Nanobody recognition of the sulfur reduction protein DsrE

A leucine on a helix of DsrE, the sulfur reduction protein of Thermosulfurimonas, stood out in the site studied here: the starting nanobody gathered side chains around it and hydrogen-bonded to its backbone. All structures and binding effects in this account were computed, not measured.

Target sequence, possibly a single domain: MRVWVVETPEAWDRLKSKLAELPREEKSEVILIKDQGVVRCPRCDPEPFRYLRQFVLDGGRLVICARSLARYGIPETRPPEFFERVPDGEVFLQELRSQGYRVESV

Starting nanobody: EVQLVESGGGLVQTGGSLRLSCTASGSISDFFYMGWYRQVPGTQYELVAGIFRSGYTLYEDSVKGRFTISRDNAKNTLYLQMNSLKPEDTGMYYCAGVRYGRVGKSWGQGTQVTVSS

Structure prediction before any mutation:
Amino acid sequence: MRVWVVETPEAWDRLKSKLAELPREEKSEVILIKDQGVVRCPRCDPEPFRYLRQFVLDGGRLVICARSLARYGIPETRPPEFFERVPDGEVFLQELRSQGYRVESV
Amino acid sequence: EVQLVESGGGLVQTGGSLRLSCTASGSISDFFYMGWYRQVPGTQYELVAGIFRSGYTLYEDSVKGRFTISRDNAKNTLYLQMNSLKPEDTGMYYCAGVRYGRVGKSWGQGTQVTVSS
Repeated sequence: MRVWVVETPEAWDRLKSKLAELPREEKSEVILIKDQGVVRCPRCDPEPFRYLRQFVLDGGRLVICARSLARYGIPETRPPEFFERVPDGEVFLQELRSQGYRVESV
Repeated sequence: EVQLVESGGGLVQTGGSLRLSCTASGSISDFFYMGWYRQVPGTQYELVAGIFRSGYTLYEDSVKGRFTISRDNAKNTLYLQMNSLKPEDTGMYYCAGVRYGRVGKSWGQGTQVTVSS
């Protein structure tokens, strides 16, 4: 079990490449969008969102940090609705670590 | 764990209609996302339609305008209304969903839909 952490706007291109390599089958990965990573996704091009939407539809967990959204002045309602909001992305990440998730920065 | 049970499949003529139902053993409001998938044996699963808890819906291009996904939280049931059915809609239809705080989909056992010419 692994979590990919997206913390910068630049990480989005690397995330897209990672998702393009995934087989079209059941997903068990978690994607966590936090810190500066939140600034790129709310009004992104539909192409990056197509891969993320498919990831969720395949059973993956796509999570966005509400505290990070607030820090950058982005309403919590603005990201597409297939993003799961958590109150604090760092608290969420520590919970995943305690469950044995391997953390990978994108 | 939550059990999903599909019903409403059957044999229907081209141009006909069917309504699939999916009932959950727990509350469907616990699902962030629910959807219908179909498979012809020997092929990959394909998304037919999906609905997020917010009411946001998605459809496969080949079913847009013919199929309608909906949910009724009071009846704890997900629906798929299938109109103007074609032989290429034949397959096993599965209800599936992703619950808040869980990774992976919960799957039903499937219901067969067969469209004859």

Numbering runs sequentially along each chain, without an antibody scheme. The leucine, target L57, lay against binder Y33, L47 and L58, while binder Y37 bonded to its backbone. Binder F32 and F52 met target F82, and the CDR3 loop reached target E26, G59, R61 and E84. Each mutant was made from, and compared with, the best design so far, called the baseline.

1. In this binder, G to H at position 101 with V to P at position 103 boosted predicted binding. In CDR3, G101 had only grazed target R61, whereas H101 packed against it and formed hydrogen bonds, including one through its own backbone. P103 kept the valine's contact with target S28 but not with R61. Histidine offered polar atoms and proline may have stiffened the loop, though their shares could not be separated. The mutant became the baseline.

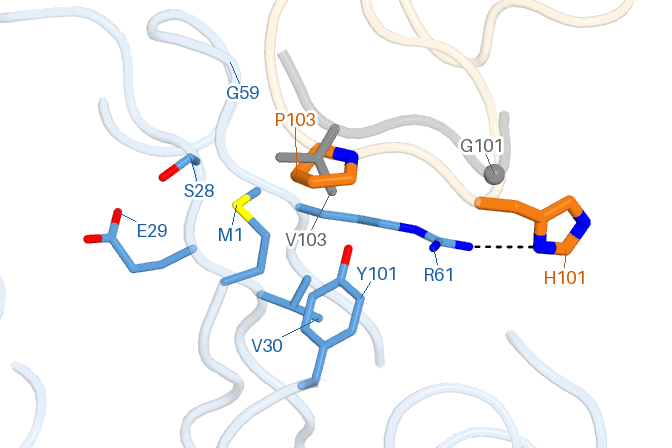
G to H at position 101 and V to P at position 103 near target S28, V30 and R61, with old side chains gray, new ones orange and target residues blue. These views use one predicted model apiece and draw its polar contacts as dashes; some don't hold up in repeat predictions, and the text doesn't count them.

2. At first look, Y to F at position 56 with K to R at position 105 seemed to hurt predicted binding. Y56 in CDR2 had rested on target E81, and K105 in CDR3 had touched target E26, D58 and G59 and bonded to the L57 backbone. The mutant had no reliable pose, so neither the missing hydroxyl nor the larger cation could be blamed. The baseline stood.

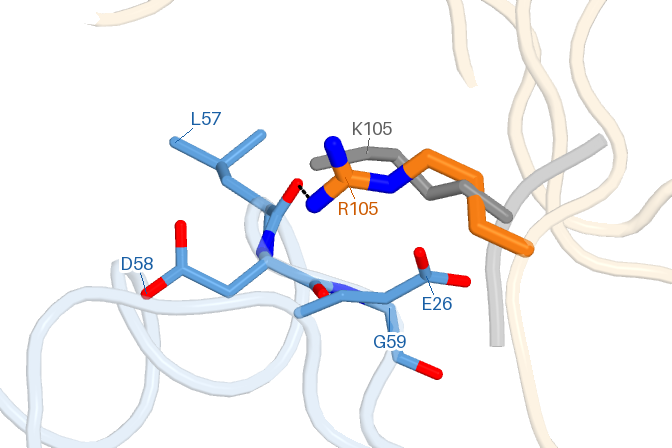
K to R at position 105 beside target E26, L57, D58 and G59.

3. Swapping in R to S at position 53, V to D at position 98 and K to R at position 105 left a stronger predicted binder. Position 53 made no lasting contact either way. V98 had brushed target V56 and G59; D98 lay against target R61, a plausible charge match. R105 gave up target E26 and D58 but bonded to the backbones of both V56 and L57, as suits a guanidinium group with several donors. Binder F52 also gained target V56, while binder S54 lost its bond to E81. All three edits were carried forward.

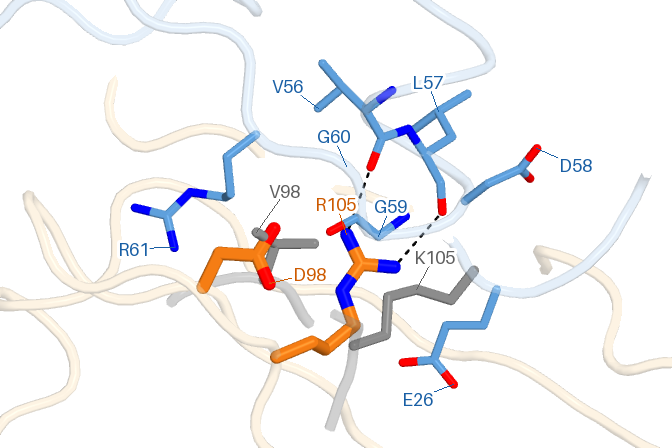
K to R at position 105 and V to D at position 98 near target V56, L57 and R61.

4. F to I at position 52 with G to T at position 104 sharply reduced predicted binding. F52 in CDR2 had covered target V56 and F82, and G104 had skimmed target R61. No credible pose emerged. Losing the flat ring or crowding the CDR3 backbone could each have been responsible, and both edits were dropped.

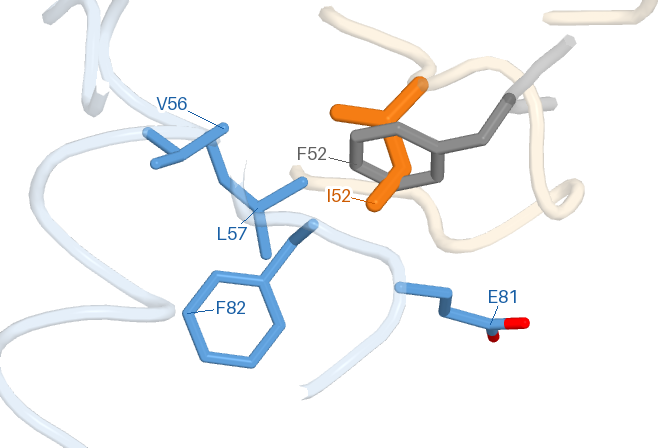
F to I at position 52 beside target V56, L57, E81 and F82.

5. On its own, F to L at position 32 appeared to hurt predicted binding badly. The CDR1 ring had spanned target F82, F83 and E84, and the mutant could not be placed with confidence. Leucine is also hydrophobic, so the broad aromatic face probably mattered. F32 stayed.

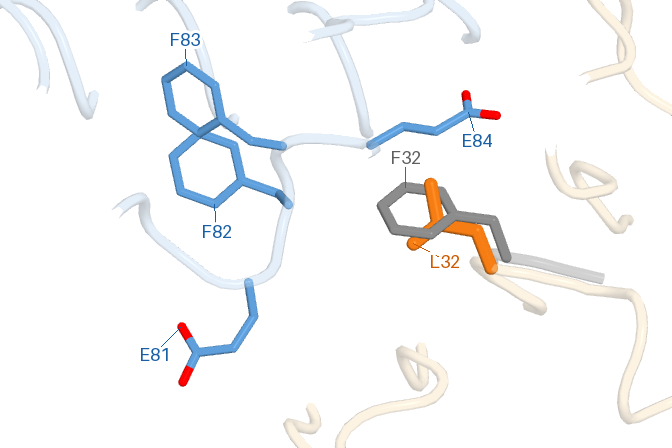
F to L at position 32 beside target F82, F83 and E84.

6. Introducing Y to R at position 100 left a much weaker predicted binder. Y100 in CDR3 had packed against target E84. An arginine might have paired with that acid, but no dependable pose resulted. Ring packing perhaps counted for more than charge, or nearby target R61 repelled the cation. The edit was discarded.

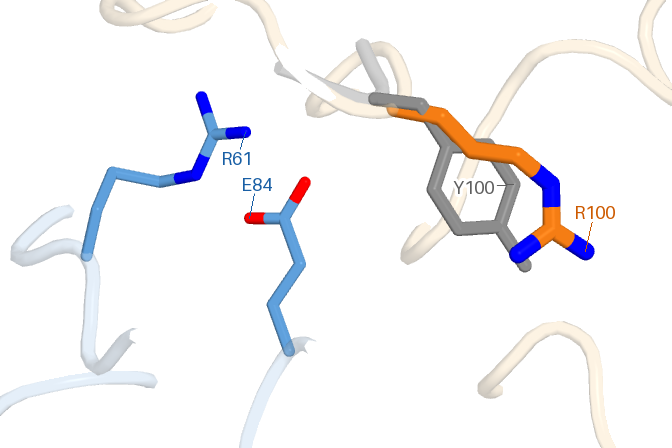
Y to R at position 100 near target R61 and E84.

7. In this binder, H to Y at position 101 improved predicted binding. By this stage the histidine bonded through its backbone to target E84 and touched V86. Tyrosine kept both contacts and extended to target P87. Aromatic rings pack well against proline, which likely explained the gain. The mutant became the baseline.

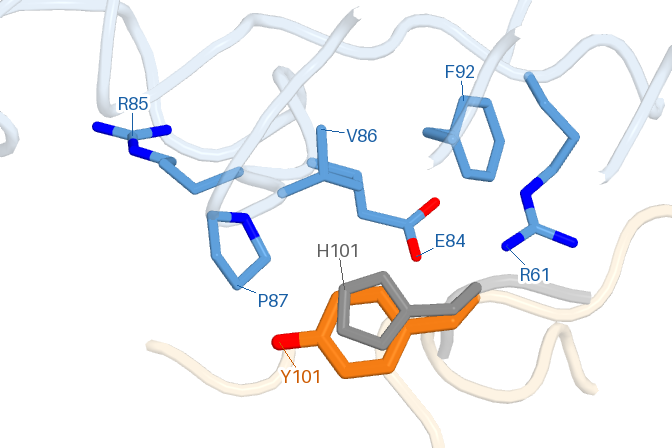
H to Y at position 101 near target E84, V86 and P87.

8. Taken alone, D to G at position 98 seemed to hurt predicted binding. The aspartate had lain against target R61, whereas glycine held no steady contact, and binder R105 lost its bond to the V56 backbone. New contacts from binder F52 to target L57, and from binder Y101 to target E84 and R85, evidently did not compensate. Lost charge pairing or a looser loop could account for this. D98 was retained.

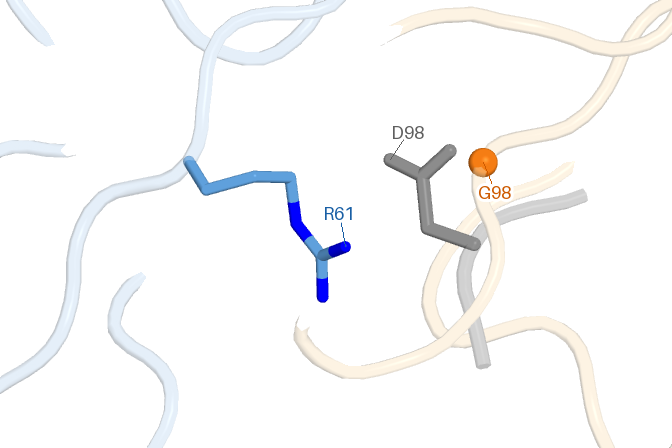
D to G at position 98 beside target R61.

9. Swapping in R to K at position 99 and R to A at position 105 gave a far weaker predicted binder, with no trustworthy pose. R99 had bonded to target R61 through its backbone, which lysine could also supply. R105 had bonded to the target V56 and L57 backbones, beyond an alanine's reach, making that edit the likelier cause. Neither was kept.

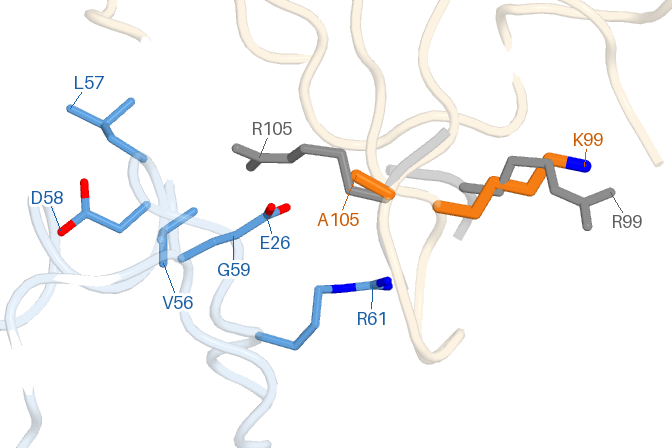
R to A at position 105 and R to K at position 99, overlaid on the baseline near target V56, L57 and R61.

10. Here, Y to W at position 33 greatly reduced predicted binding. Y33 in CDR1 had packed on target L57, and the mutant's placement was uncertain. The larger indole may not have fitted among the side chains surrounding that leucine. The baseline was unchanged.

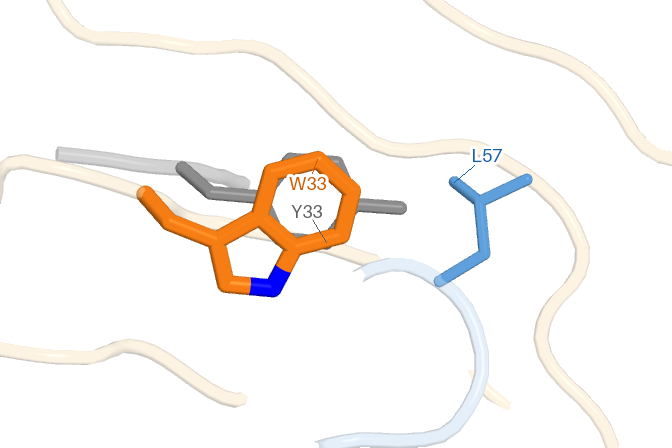
Y to W at position 33 beside target L57.

11. Together, Y to N at position 56, L to Q at position 58 and R to M at position 105 looked very harmful to predicted binding. Y56 had contacted target E81, L58 had contacted target R53 and L57, and R105 had bonded to the helix backbone. No convincing pose remained. The edits removed a ring, a nonpolar contact and hydrogen-bond donors at once, so no single cause could be assigned. All were dropped.

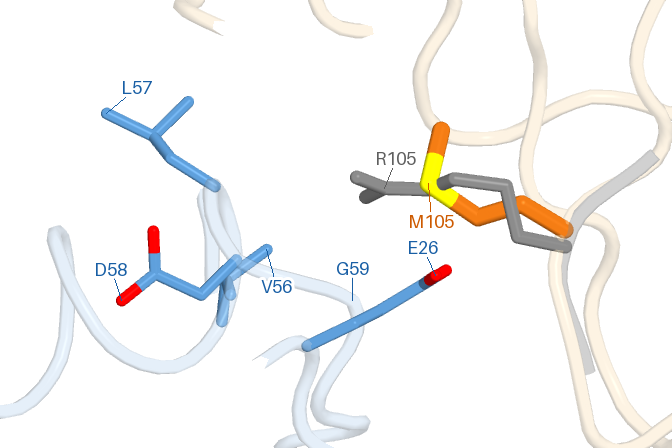
R to M at position 105, overlaid on the baseline near target V56, L57 and D58.

12. Making only R to A at position 105 left a much weaker predicted binder, again without a reliable pose. This edit alone was thus enough to account for the loss in mutant 9. Backbone carbonyls near a helix end often lack partners, and the arginine's bonds to target V56 and L57 probably anchored the loop there. R105 stayed.

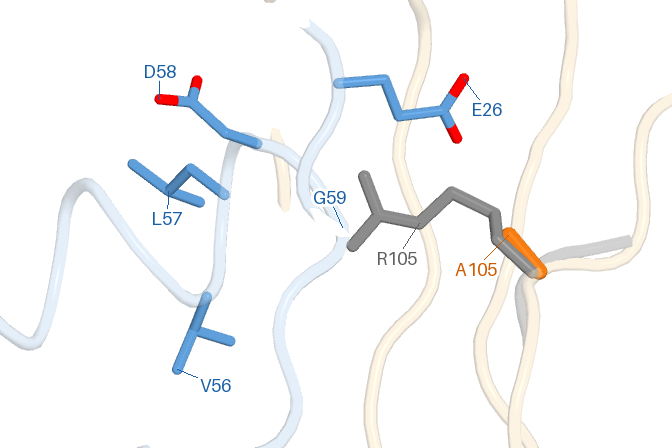
R to A at position 105, overlaid on the baseline near target V56, L57 and D58.

13. In this binder, R to Q at position 102 with R to M at position 105 steeply reduced predicted binding. The nanobody adopted a different pose: the backbone at 102 bonded to target R78 instead of R61, and M105 lay on target R43, away from V56 and L57. Methionine has length but no side-chain donor, consistent with a lost anchor, although Q102 may have contributed. The baseline held.

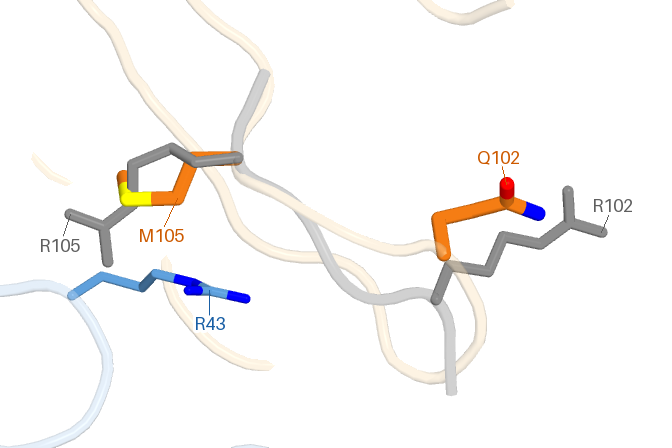
R to M at position 105 and R to Q at position 102, with the designs superimposed and target R43 drawn.

14. By itself, R to I at position 99 seemed to help predicted binding. Both residues made the same backbone hydrogen bond to target R61, so the contacts did not explain the gain. A beta-branched side chain might have steadied the loop, or removing a cation might have eased the approach to R61. The mutant became the baseline.

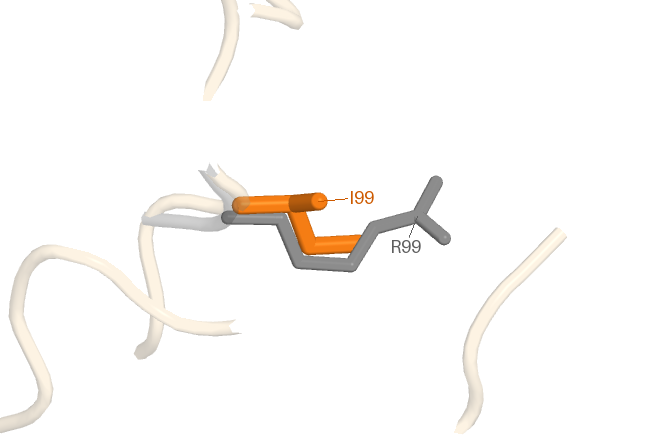
R to I at position 99, with no target residue close enough to be drawn.

15. Swapping in D to S at position 98, Y to K at position 101 and P to L at position 103 left a far weaker predicted binder. D98 had met target R61, binder Y101 had covered target V86 and P87, and P103 had nestled against target V30, L96 and the target's own Y101. With no credible pose, the losses of charge, ring and rigidity could not be disentangled. None was kept.

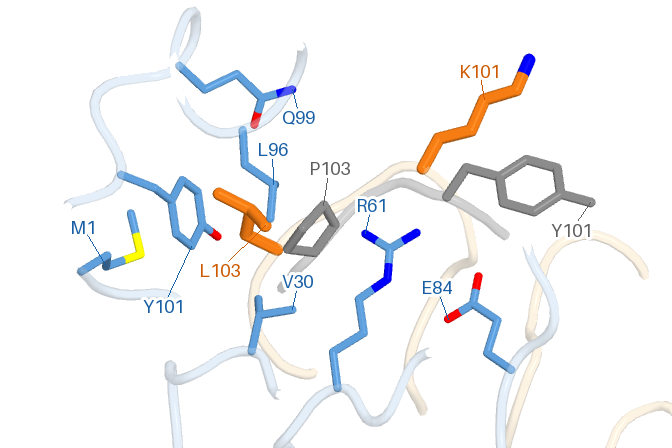
P to L at position 103 and Y to K at position 101 near target V30, E84, L96 and Y101.

16. The combination of Y to I at position 33, Y to H at position 56 and L to W at position 58 markedly reduced predicted binding. Y33 and L58 had both touched target L57, and Y56 had rested on target E81. The mutant found no dependable pose. Reshaping two neighbours of L57 together may have spoiled the fit, and the baseline remained.

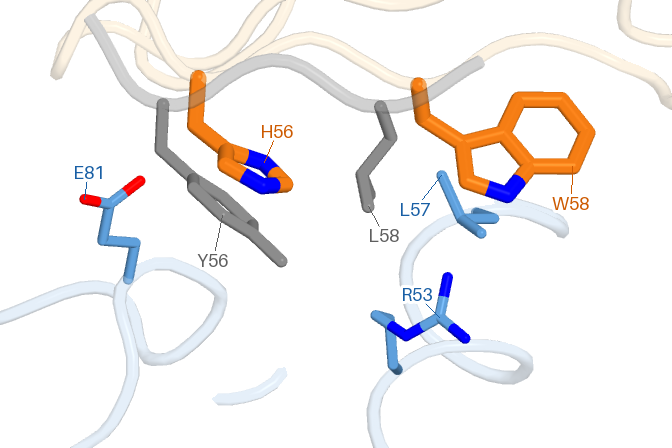
L to W at position 58 and Y to H at position 56 near target R53, L57 and E81.

17. As a set, F to G at position 32, D to N at position 98 and Y to W at position 101 appeared to hurt predicted binding severely. The pose shifted. G32 lost the contacts with target F82 to E84, and W101 left V86 and P87, merely grazing F92. N98 kept target R61 and added a bond to E84, but binder Y33 and Y37 let go of L57. The new polar contact apparently could not replace so much packing. The edits were discarded.

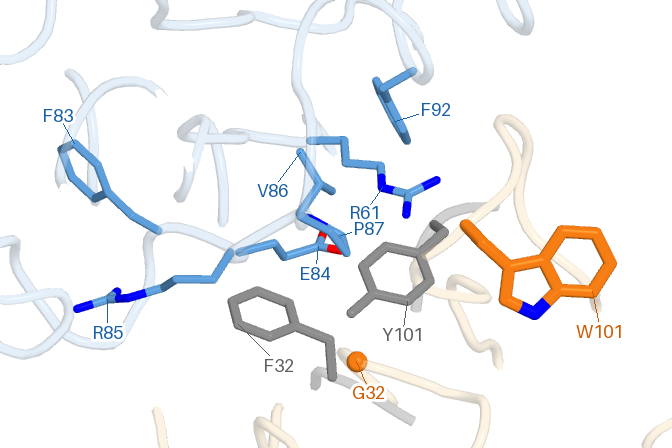
Y to W at position 101 and F to G at position 32 near target F83, E84, V86, P87 and F92.

18. Introducing Y to N at position 33, Y to K at position 100 and R to L at position 102 left a weaker predicted binder. N33 lost target L57 and K100 scarcely reached target E84, while L102 preserved the backbone bond to R61. CDR2 and its flank gained contacts, but binder Y37 lost its bond to L57 and P103 lost packing. The missing rings were plausible causes, though neither was isolated here. The baseline stood.

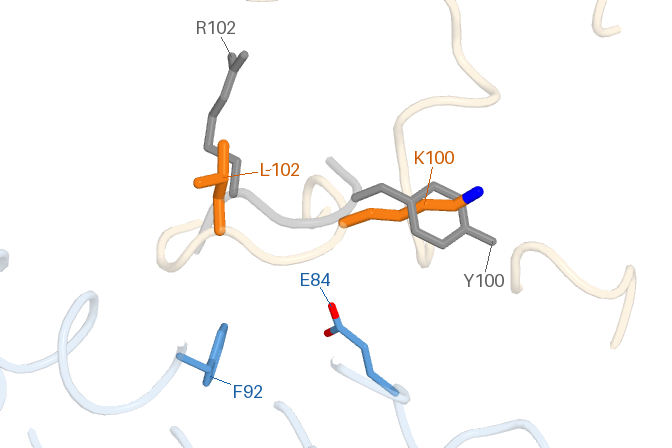
R to L at position 102 and Y to K at position 100, with the designs superimposed near target E84 and F92.

19. In this binder, Y to L at position 33 strongly reduced predicted binding. L33 made no lasting contact, and the damage spread: binder Y37 lost target L57, F32 lost F82 and F52 lost V56, with only small additions from CDR3. Since larger and smaller replacements both fared poorly, tyrosine probably had the shape needed to organize this patch. Y33 was retained.

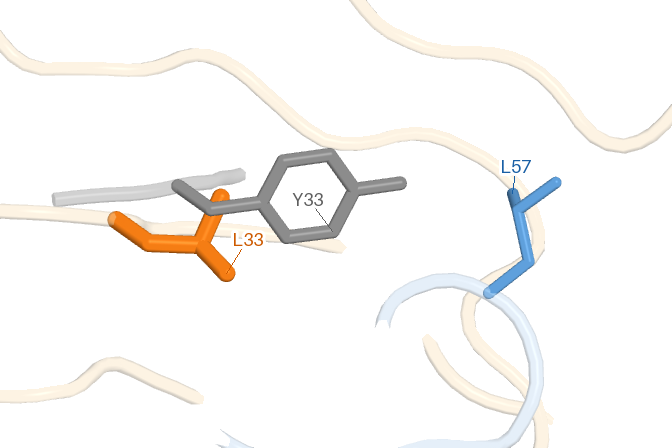
Y to L at position 33 beside target L57.

The best design was mutant 14, which carried S53, D98, I99, Y101, P103 and R105. It had a confidently modelled interface and was predicted to bind far better than the starting nanobody.

Final sequence: EVQLVESGGGLVQTGGSLRLSCTASGSISDFFYMGWYRQVPGTQYELVAGIFSSGYTLYEDSVKGRFTISRDNAKNTLYLQMNSLKPEDTGMYYCAGDIYYRPGRSWGQGTQVTVSS

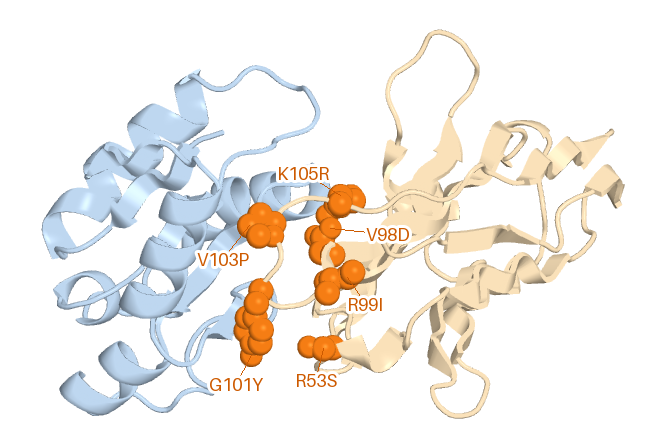
The final complex, with the target pale blue, the binder pale orange and side chains that differ from the start as orange spheres.

The predictions favored close-fitting side chains around target V56, L57 and F82 to E84. Binder F32, Y33 and Y100 had the clearest support as aromatic residues, each having suffered on single replacement. F52, Y56 and L58 completed that surface but were changed only in combinations. At the helix backbone, the predictions favored hydrogen-bond donors, supplied by Y37 and by a long basic residue at 105.

In CDR3, they favored aspartate at 98 beside target R61, isoleucine over arginine at 99, and tyrosine at 101 over target V86 and P87. P103 occupied a nonpolar patch, though its benefit was never isolated, and the backbones at 99, 102 and 104 bonded to R61. The changes to avoid were trading the interface rings for aliphatic or basic side chains, enlarging position 33, removing the side chain at 98, and taking the donors away from 105.